Mutating an antibody Fv against the SUMO ligase NSE2

The surface covered by this antibody Fv was mostly loop, with a short stretch of helix, and it mixed charged side chains with exposed leucines, prolines and backbone groups. It belonged to the E3 SUMO-protein ligase NSE2 from Ancylostomatidae. Every structure and outcome below was computed, and none was measured.

Target sequence: MAVVGVVRSHKDPLGGGLIKDPVKSKHCGHVYDRATLQQYISDNRARHNACYQCPYSLCPSKKNMDMKDMVDCPEFLLS

Starting Fv: VH: EVQLVESGGGLVKPGGSLKLSCTASGFIFSDFDMSWVRQTPEKRLEWVAFINSNGSYTYYPDTVKGRFTISRDNAENTLYLQMSSLKSEDTAIYYCARNEGPAIDYWGLGTTLTVSS VL: DIQMTQSPSSLSASLGGRVTITCKASQDIEKLLAWYQHKPGKGPRLLIHYASRLEPGIPSRFSGSGSGRDYSFSISNLEPEDVATYYCLQTRGLGSFGAGTKLELK

Backbone model:
Amino acid sequence: MAVVGVVRSHKDPLGGGLIKDPVKSKHCGHVYDRATLQQYISDNRARHNACYQCPYSLCPSKKNMDMKDMVDCPEFLLS
Amino acid sequence: EVQLVESGGGLVKPGGSLKLSCTASGFIFSDFDMSWVRQTPEKRLEWVAFINSNGSYTYYPDTVKGRFTISRDNAENTLYLQMSSLKSEDTAIYYCARNEGPAIDYWGLGTTLTVSS
Amino acid sequence: DIQMTQSPSSLSASLGGRVTITCKASQDIEKLLAWYQHKPGKGPRLLIHYASRLEPGIPSRFSGSGSGRDYSFSISNLEPEDVATYYCLQTRGLGSFGAGTKLELK
């Protein structure tokens, strides 16, 4: 539970404002907006980029992002 | 409001050691990854240490790996940087920094380390 | 290890004018780039993240754009408060900063 007057940031790491539809990585536990994460993955695949890892700074996961590795995280919006 | 206040800078001889502290307020410290970033006399900015929110993972660039140790005390809302085997090229203003996703959204005012004989 | 080449290193412009600063990455950073303003005696201030997203409270006369390796940052309608040094930061992995651009008014 957030302390009154202090609220956790819900900023989308891939732009577009706040995270509206949170999904969580099974590998690193970071949270993303579903739509912008899907776009990030699609854009990288369309460009044939070899590397499109987690966009959070210094995330230890080195796997390319894949929607199959995400779980719904609606509780993120409640905090 | 978010505040980050660094302390512990000073003058140290080459080979010496110094520990920096950063006191955080205005946010839930344990929810955020934290970093140290330094500004050299040449005005270049270098990211020198990273620690995740619960302290289980740290990262350093090769230039300081093995000499610098980042740590945090979430109960005291404090970030630390232990520096040893200091070199003249470590002379810089050291900033406490809060990570927000891929970027740093708040910085302290900095504390100055001078390494000189 | 991603190198950022920022240019120009300094520039001077008139009040009310427009300036543009560029950063080029040594590899594709997929818009994971931020822009900072730094004034003496203060910590850097985040202006823009994800190449083009203005932070809350930042005036719309600041803008950013780019993709791949090539990124631009512009200030329109220059005001005296814009005198500062500006830095880009690539934010893939442990970030690296551009060398900075010192902005002065004529």

HC and LC mark the binder's heavy and light chains, and residues without a prefix are the target's. Numbering runs sequentially along each chain and follows no antibody scheme.

In the starting model, CDR-H1 lay against V6 and R8, CDR-H2 covered L58 and P60, and CDR-H3 reached S9, K11, P13 and S57. The light chain met K11, L14, G15, P55, L58 and the helix carrying Y40, D43 and R47.

LC E30→Q, in CDR-L1: a far better predicted binder. The glutamate had rested against Y40 and formed a salt bridge with R47, but it also sat near the negative charge of D43. The neutral glutamine lay against N44 and hydrogen-bonded to both N44 and the C51 backbone. Elsewhere, LC D28 and LC H49 gained hydrogen bonds to N49 and the D12 backbone respectively, LC R53 met G16, and LC L94 eased off L58. Removing a repulsion while adding a hydrogen-bond donor probably outweighed the lost salt bridge. The mutation was carried forward.

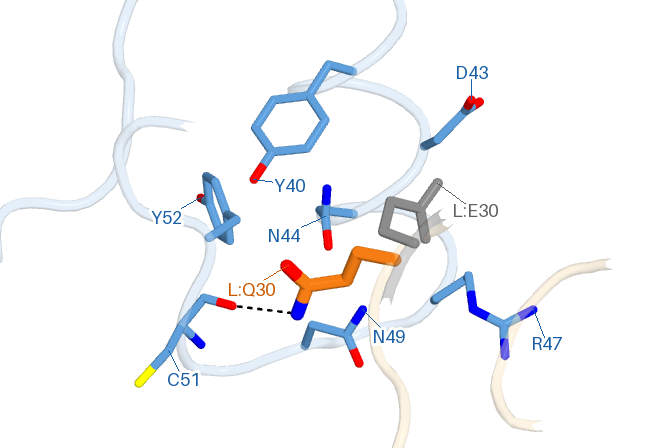
LC E30→Q near Y40, D43, N44, R47 and C51, with the old side chain gray, the new one orange and target residues blue. Throughout, dashed lines are the polar contacts of just the one model drawn; a bond that most other predictions lack is treated as absent in the text.

The HC N99→S/LC L94→W candidate was expected to bind far more weakly than the best design so far. HC position 99, in CDR-H3, only grazed S57 with either residue. In CDR-L3, tryptophan reached L58 and K62 where leucine had hardly met L58. LC R92 gained contact with C51, but HC Y59 lost L58 and LC H49 lost its bond to D12. The bulky indole may have displaced HC Y59, although the two mutations were not tested apart.

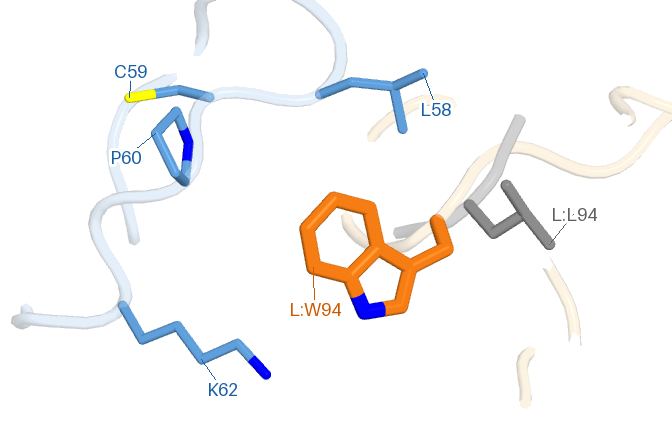
LC L94→W with target residues L58, C59, P60 and K62.

Following LC Q30→R, modelled binding was greatly reduced. Glutamine had bonded to N44 and the C51 backbone, whereas the arginine variant could not be placed reliably. A long cation may fit poorly near R47, and the neutral amide had now outperformed a side chain of each charge.

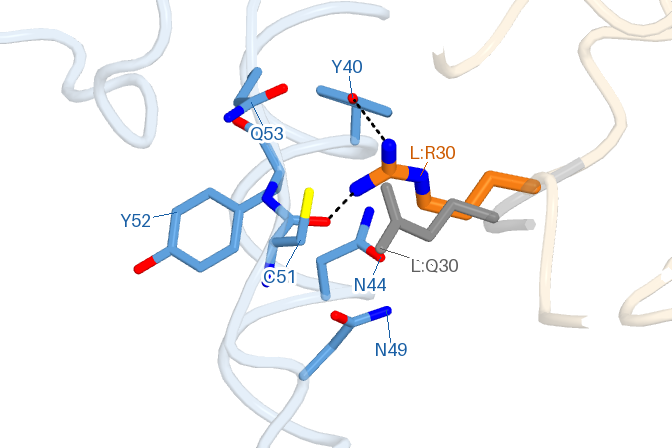
LC Q30→R among target residues Y40, N44, N49 and C51.

According to the model, HC G101→L/LC R92→G probably lowered affinity sharply. The CDR-H3 glycine had paired backbone to backbone with S57, and the CDR-L3 arginine had hydrogen-bonded to the C51 backbone. No dependable bound structure emerged for the mutant. Crowding by leucine, loss of the arginine's bond, or both could have been responsible.

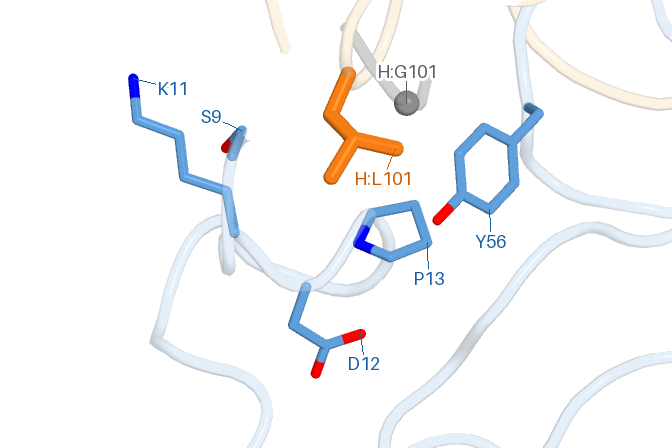
HC G101→L with target residues S9, K11, D12, P13 and Y56.

LC R92→W: a much worse binder in the prediction. Tryptophan spread across C51, Y52 and Q53 in place of the hydrogen bond to the C51 backbone. LC D28 lost its salt bridge with R47 and its bond to N49, and LC Q30 no longer lay against N44. The added aromatic surface apparently could not repay the disruption of this polar network.

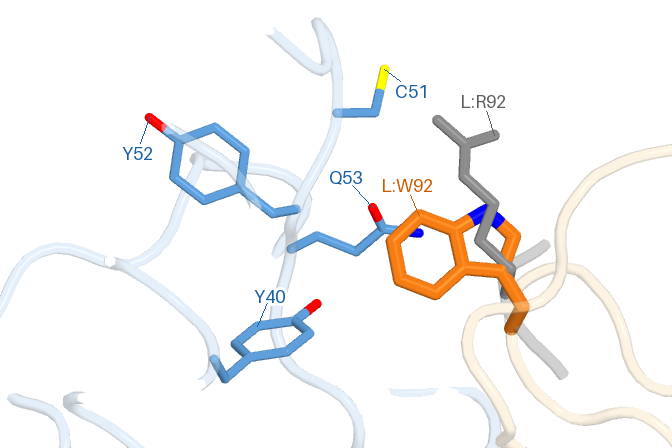
LC R92→W beside target residues Y40, C51, Y52 and Q53.

The HC F32→Y candidate was predicted to bind on par with the best design so far. This CDR-H1 ring still rested on S9, and its new hydroxyl offered a hydrogen bond to the S9 backbone. LC R53 gained a bond to the L14 backbone, while HC R98 came near the like-charged K11. The gains and the repulsion may have cancelled, or the new bonds may merely have replaced bonds to water. The mutation was not kept.

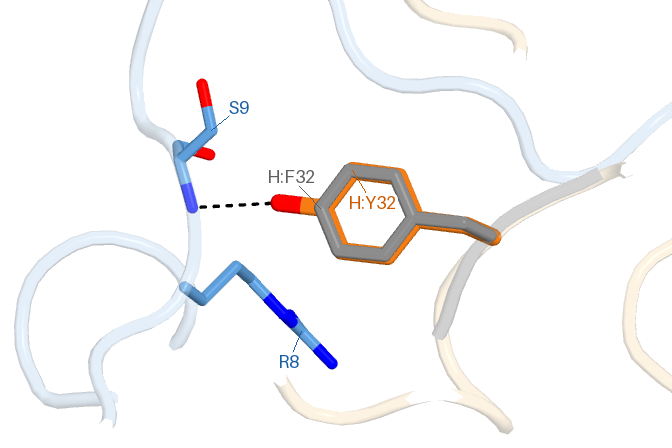
HC F32→Y next to target residues R8 and S9.

After LC E55→Q, computed binding fell steeply. The CDR-L2 glutamate had formed a salt bridge with K11, which glutamine scarcely reached, and LC T91 also lost contact with S57. The same substitution had helped at LC position 30, but that acid had an acidic neighbour on the target. Here the charge itself seemed to be what mattered.

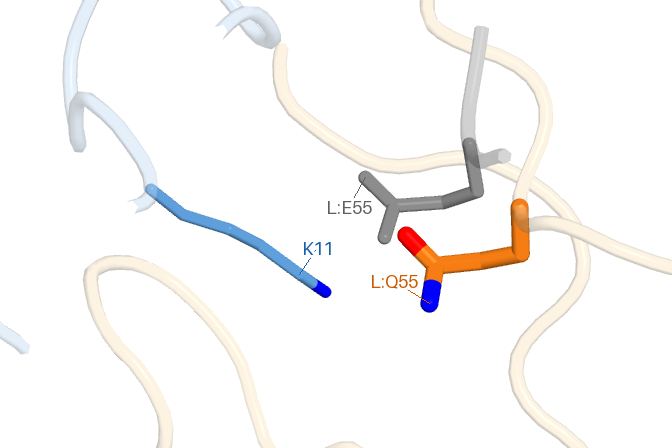
LC E55→Q with target residue K11.

In the model, LC R53→T appeared to cost a great deal of affinity. The CDR-L2 arginine had lain along G15 and G16, and threonine only brushed them. LC Y50 picked up contact with G15, while HC F32 lost S9. Glycines leave the backbone exposed, and a long, flexible side chain probably covered that stretch better than a short, branched one.

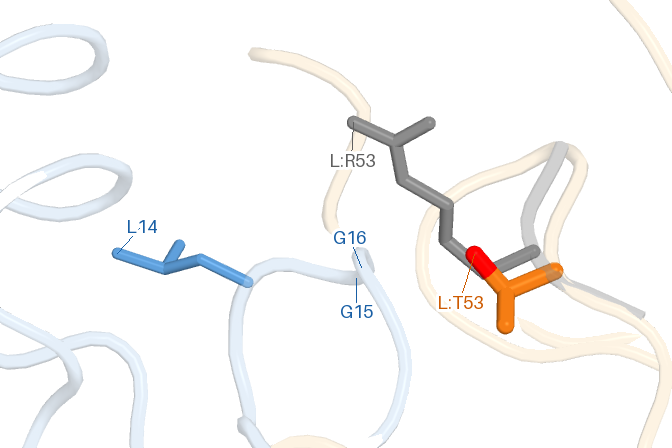
LC R53→T alongside target residues L14, G15 and G16.

HC F27→A/HC F32→W: essentially no change in predicted binding. The first phenylalanine had skimmed V6 and the second had touched S9, but neither replacement held a steady target contact. LC R53 again bonded to the L14 backbone. These two CDR-H1 side chains therefore seemed to contribute little, and the pair was not carried forward.

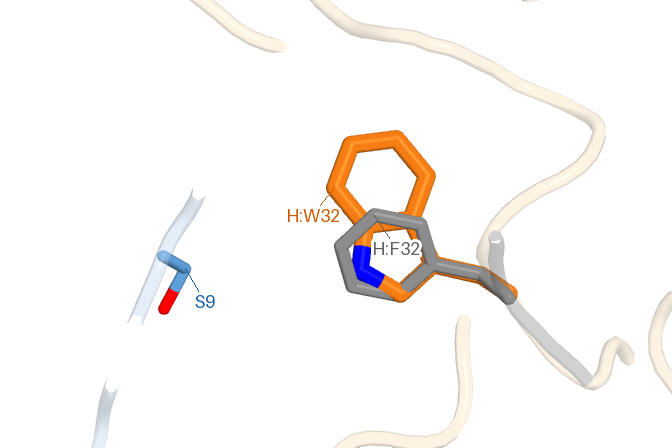
HC F32→W with target residue S9.

The HC F50→I candidate was expected to show much weaker binding than the best design so far. Both residues contacted L58 from CDR-H2. HC D31 gained contact with R8, but LC D28 lost its salt bridge with R47 and LC H49 its bond to D12. Those distant losses suggested that the flat ring helped set how the whole Fv sat on the target.

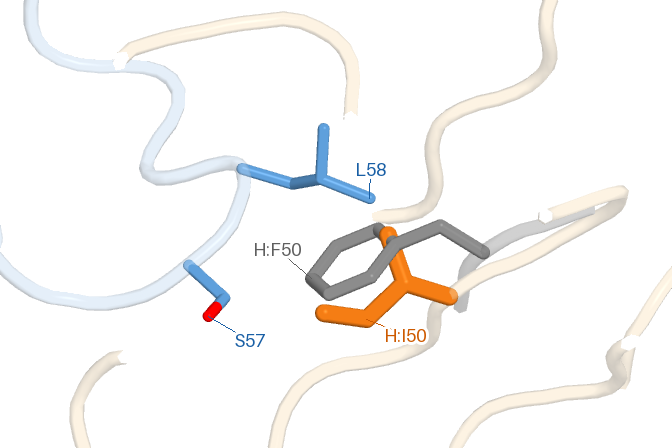
HC F50→I near target residues S57 and L58.

Following HC Y59→M, also in CDR-H2, predicted binding was reduced. Methionine lay against L58 as tyrosine had, and no other contact changed, so the contacts did not explain the decline. A rigid ring may simply suit this leucine better than a flexible chain.

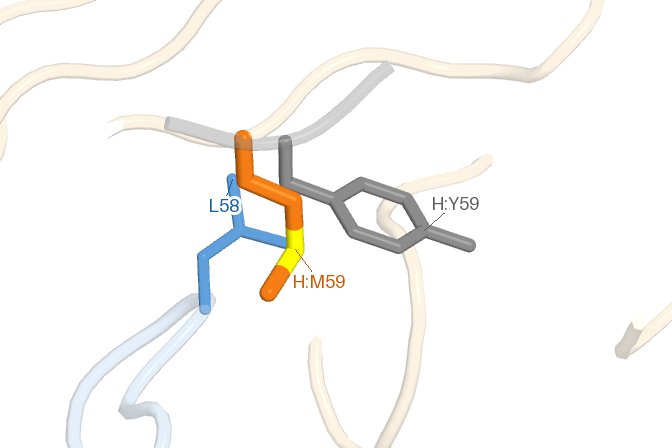
HC Y59→M beside target residue L58.

By the model's estimate, HC F50→Q/LC L32→I probably weakened affinity greatly. The phenylalanine had covered L58 and the CDR-L1 leucine had covered P55, but the mutant's placement was too uncertain to read contacts from. A polar amide against L58 was a plausible cause, though the altered branching beside P55 could also have mattered.

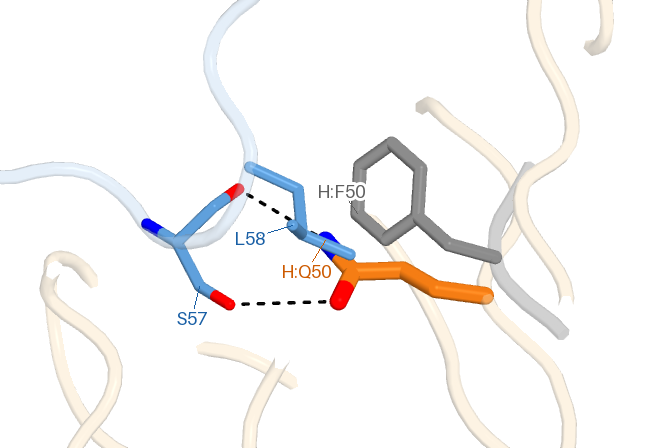
HC F50→Q with target residues S57 and L58.

HC Y57→R/HC G101→D: a far worse binder, as computed. The CDR-H2 tyrosine had rested on P60 and the glycine had bonded to S57. The model settled on no trustworthy arrangement for this candidate. Both mutations put charge into previously neutral contacts, and their effects could not be separated.

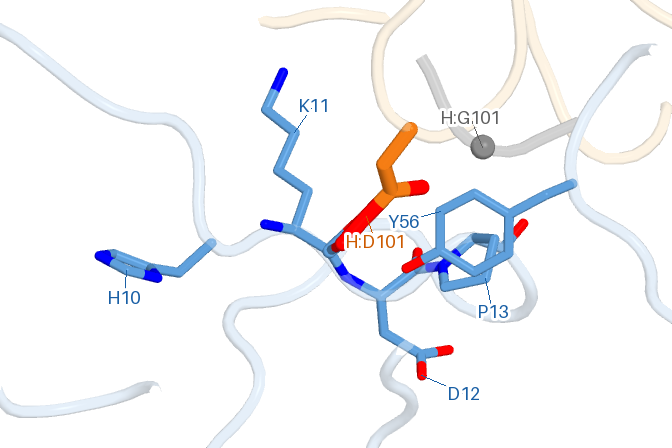
HC G101→D among target residues H10, K11, D12, P13 and Y56.

The HC G101→Y candidate was predicted to bind far more weakly than the best design so far. Its position on the target was also unresolved, and this time the glycine had been changed alone. Every candidate with a side chain here, whether aliphatic, acidic or aromatic, had fared badly. The close backbone approach to S57 probably required glycine's small size or its conformational freedom.

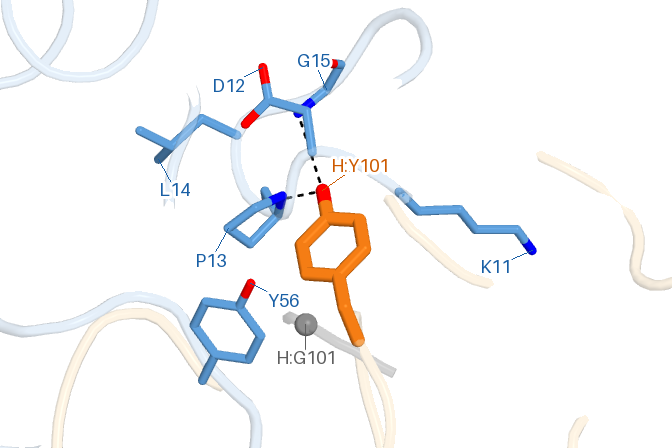
HC G101→Y with target residues K11 to G15 and Y56.

Following HC F27→I/LC L94→S, modelled binding was enhanced. Both positions stayed at the fringe, only grazing V6 and L58 respectively, before and after. Elsewhere, LC K31 gained a salt bridge with D43, LC R53 bonded to the L14 backbone and HC R98 approached K11. The latter two changes had also accompanied HC F32→Y without benefit. The improvement seemed indirect and could not be assigned to either mutation. Both were carried forward.

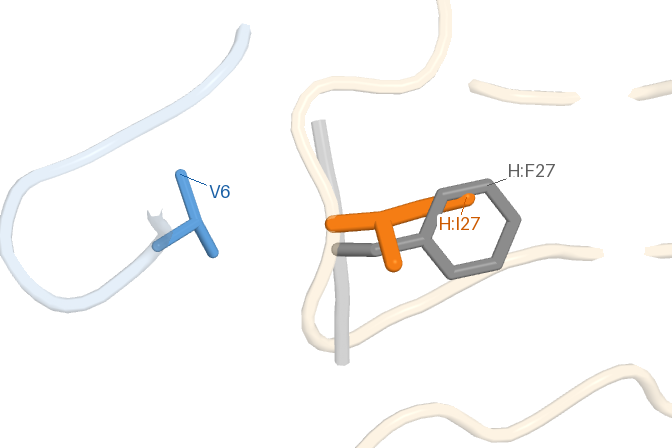
HC F27→I near target residue V6.

Per the model, HC P102→M probably raised affinity over the new best design so far. Proline had sat against P13, whereas methionine reached lightly from CDR-H3 to P13, P55, Y56 and S57. The salt bridge between LC K31 and D43 disappeared, so it was evidently dispensable. A flexible side chain may have filled space between the two target loops, although such faint contacts gave no firm explanation. The mutation was kept.

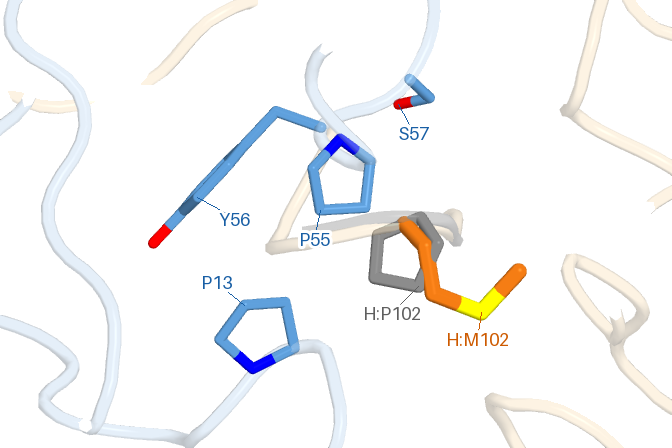
HC P102→M among target residues P13, P55, Y56 and S57.

The best design overall was HC F27→I/HC P102→M/LC E30→Q/LC L94→S. It had a confidently modelled interface and was predicted to bind far better than the starting Fv.

Final Fv: VH: EVQLVESGGGLVKPGGSLKLSCTASGIIFSDFDMSWVRQTPEKRLEWVAFINSNGSYTYYPDTVKGRFTISRDNAENTLYLQMSSLKSEDTAIYYCARNEGMAIDYWGLGTTLTVSS VL: DIQMTQSPSSLSASLGGRVTITCKASQDIQKLLAWYQHKPGKGPRLLIHYASRLEPGIPSRFSGSGSGRDYSFSISNLEPEDVATYYCLQTRGSGSFGAGTKLELK

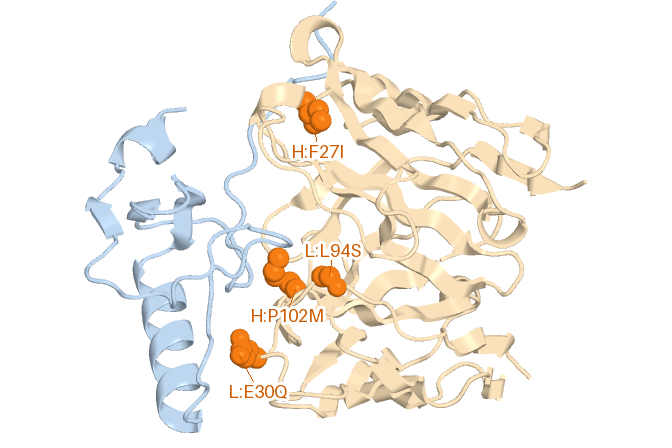
The whole final complex, with the target pale blue, the binder pale orange and side chains that differ from the start as orange spheres.

Against this target, the predictions favored glycine at HC position 101, backbone to backbone with S57, and aromatic rings at HC positions 50 and 59 around L58. They favored an acid at LC position 55 facing K11, which HC D105 also paired with in the final model, and a long arginine at LC position 53 along L14 to G16. Near the helix, they preferred a neutral amide at LC position 30 and arginine at LC position 92, both able to donate hydrogen bonds to the C51 backbone. Methionine was preferred to proline at HC position 102, while HC positions 27 and 32 tolerated change.

The predictions argued against any side chain at HC position 101, either charge at LC position 30, neutralizing LC E55, shortening LC R53, or giving up the rings around L58. Tryptophan in CDR-L3 was also best avoided, since both candidates carrying it gained local contact, lost established interactions and were predicted to bind far more weakly.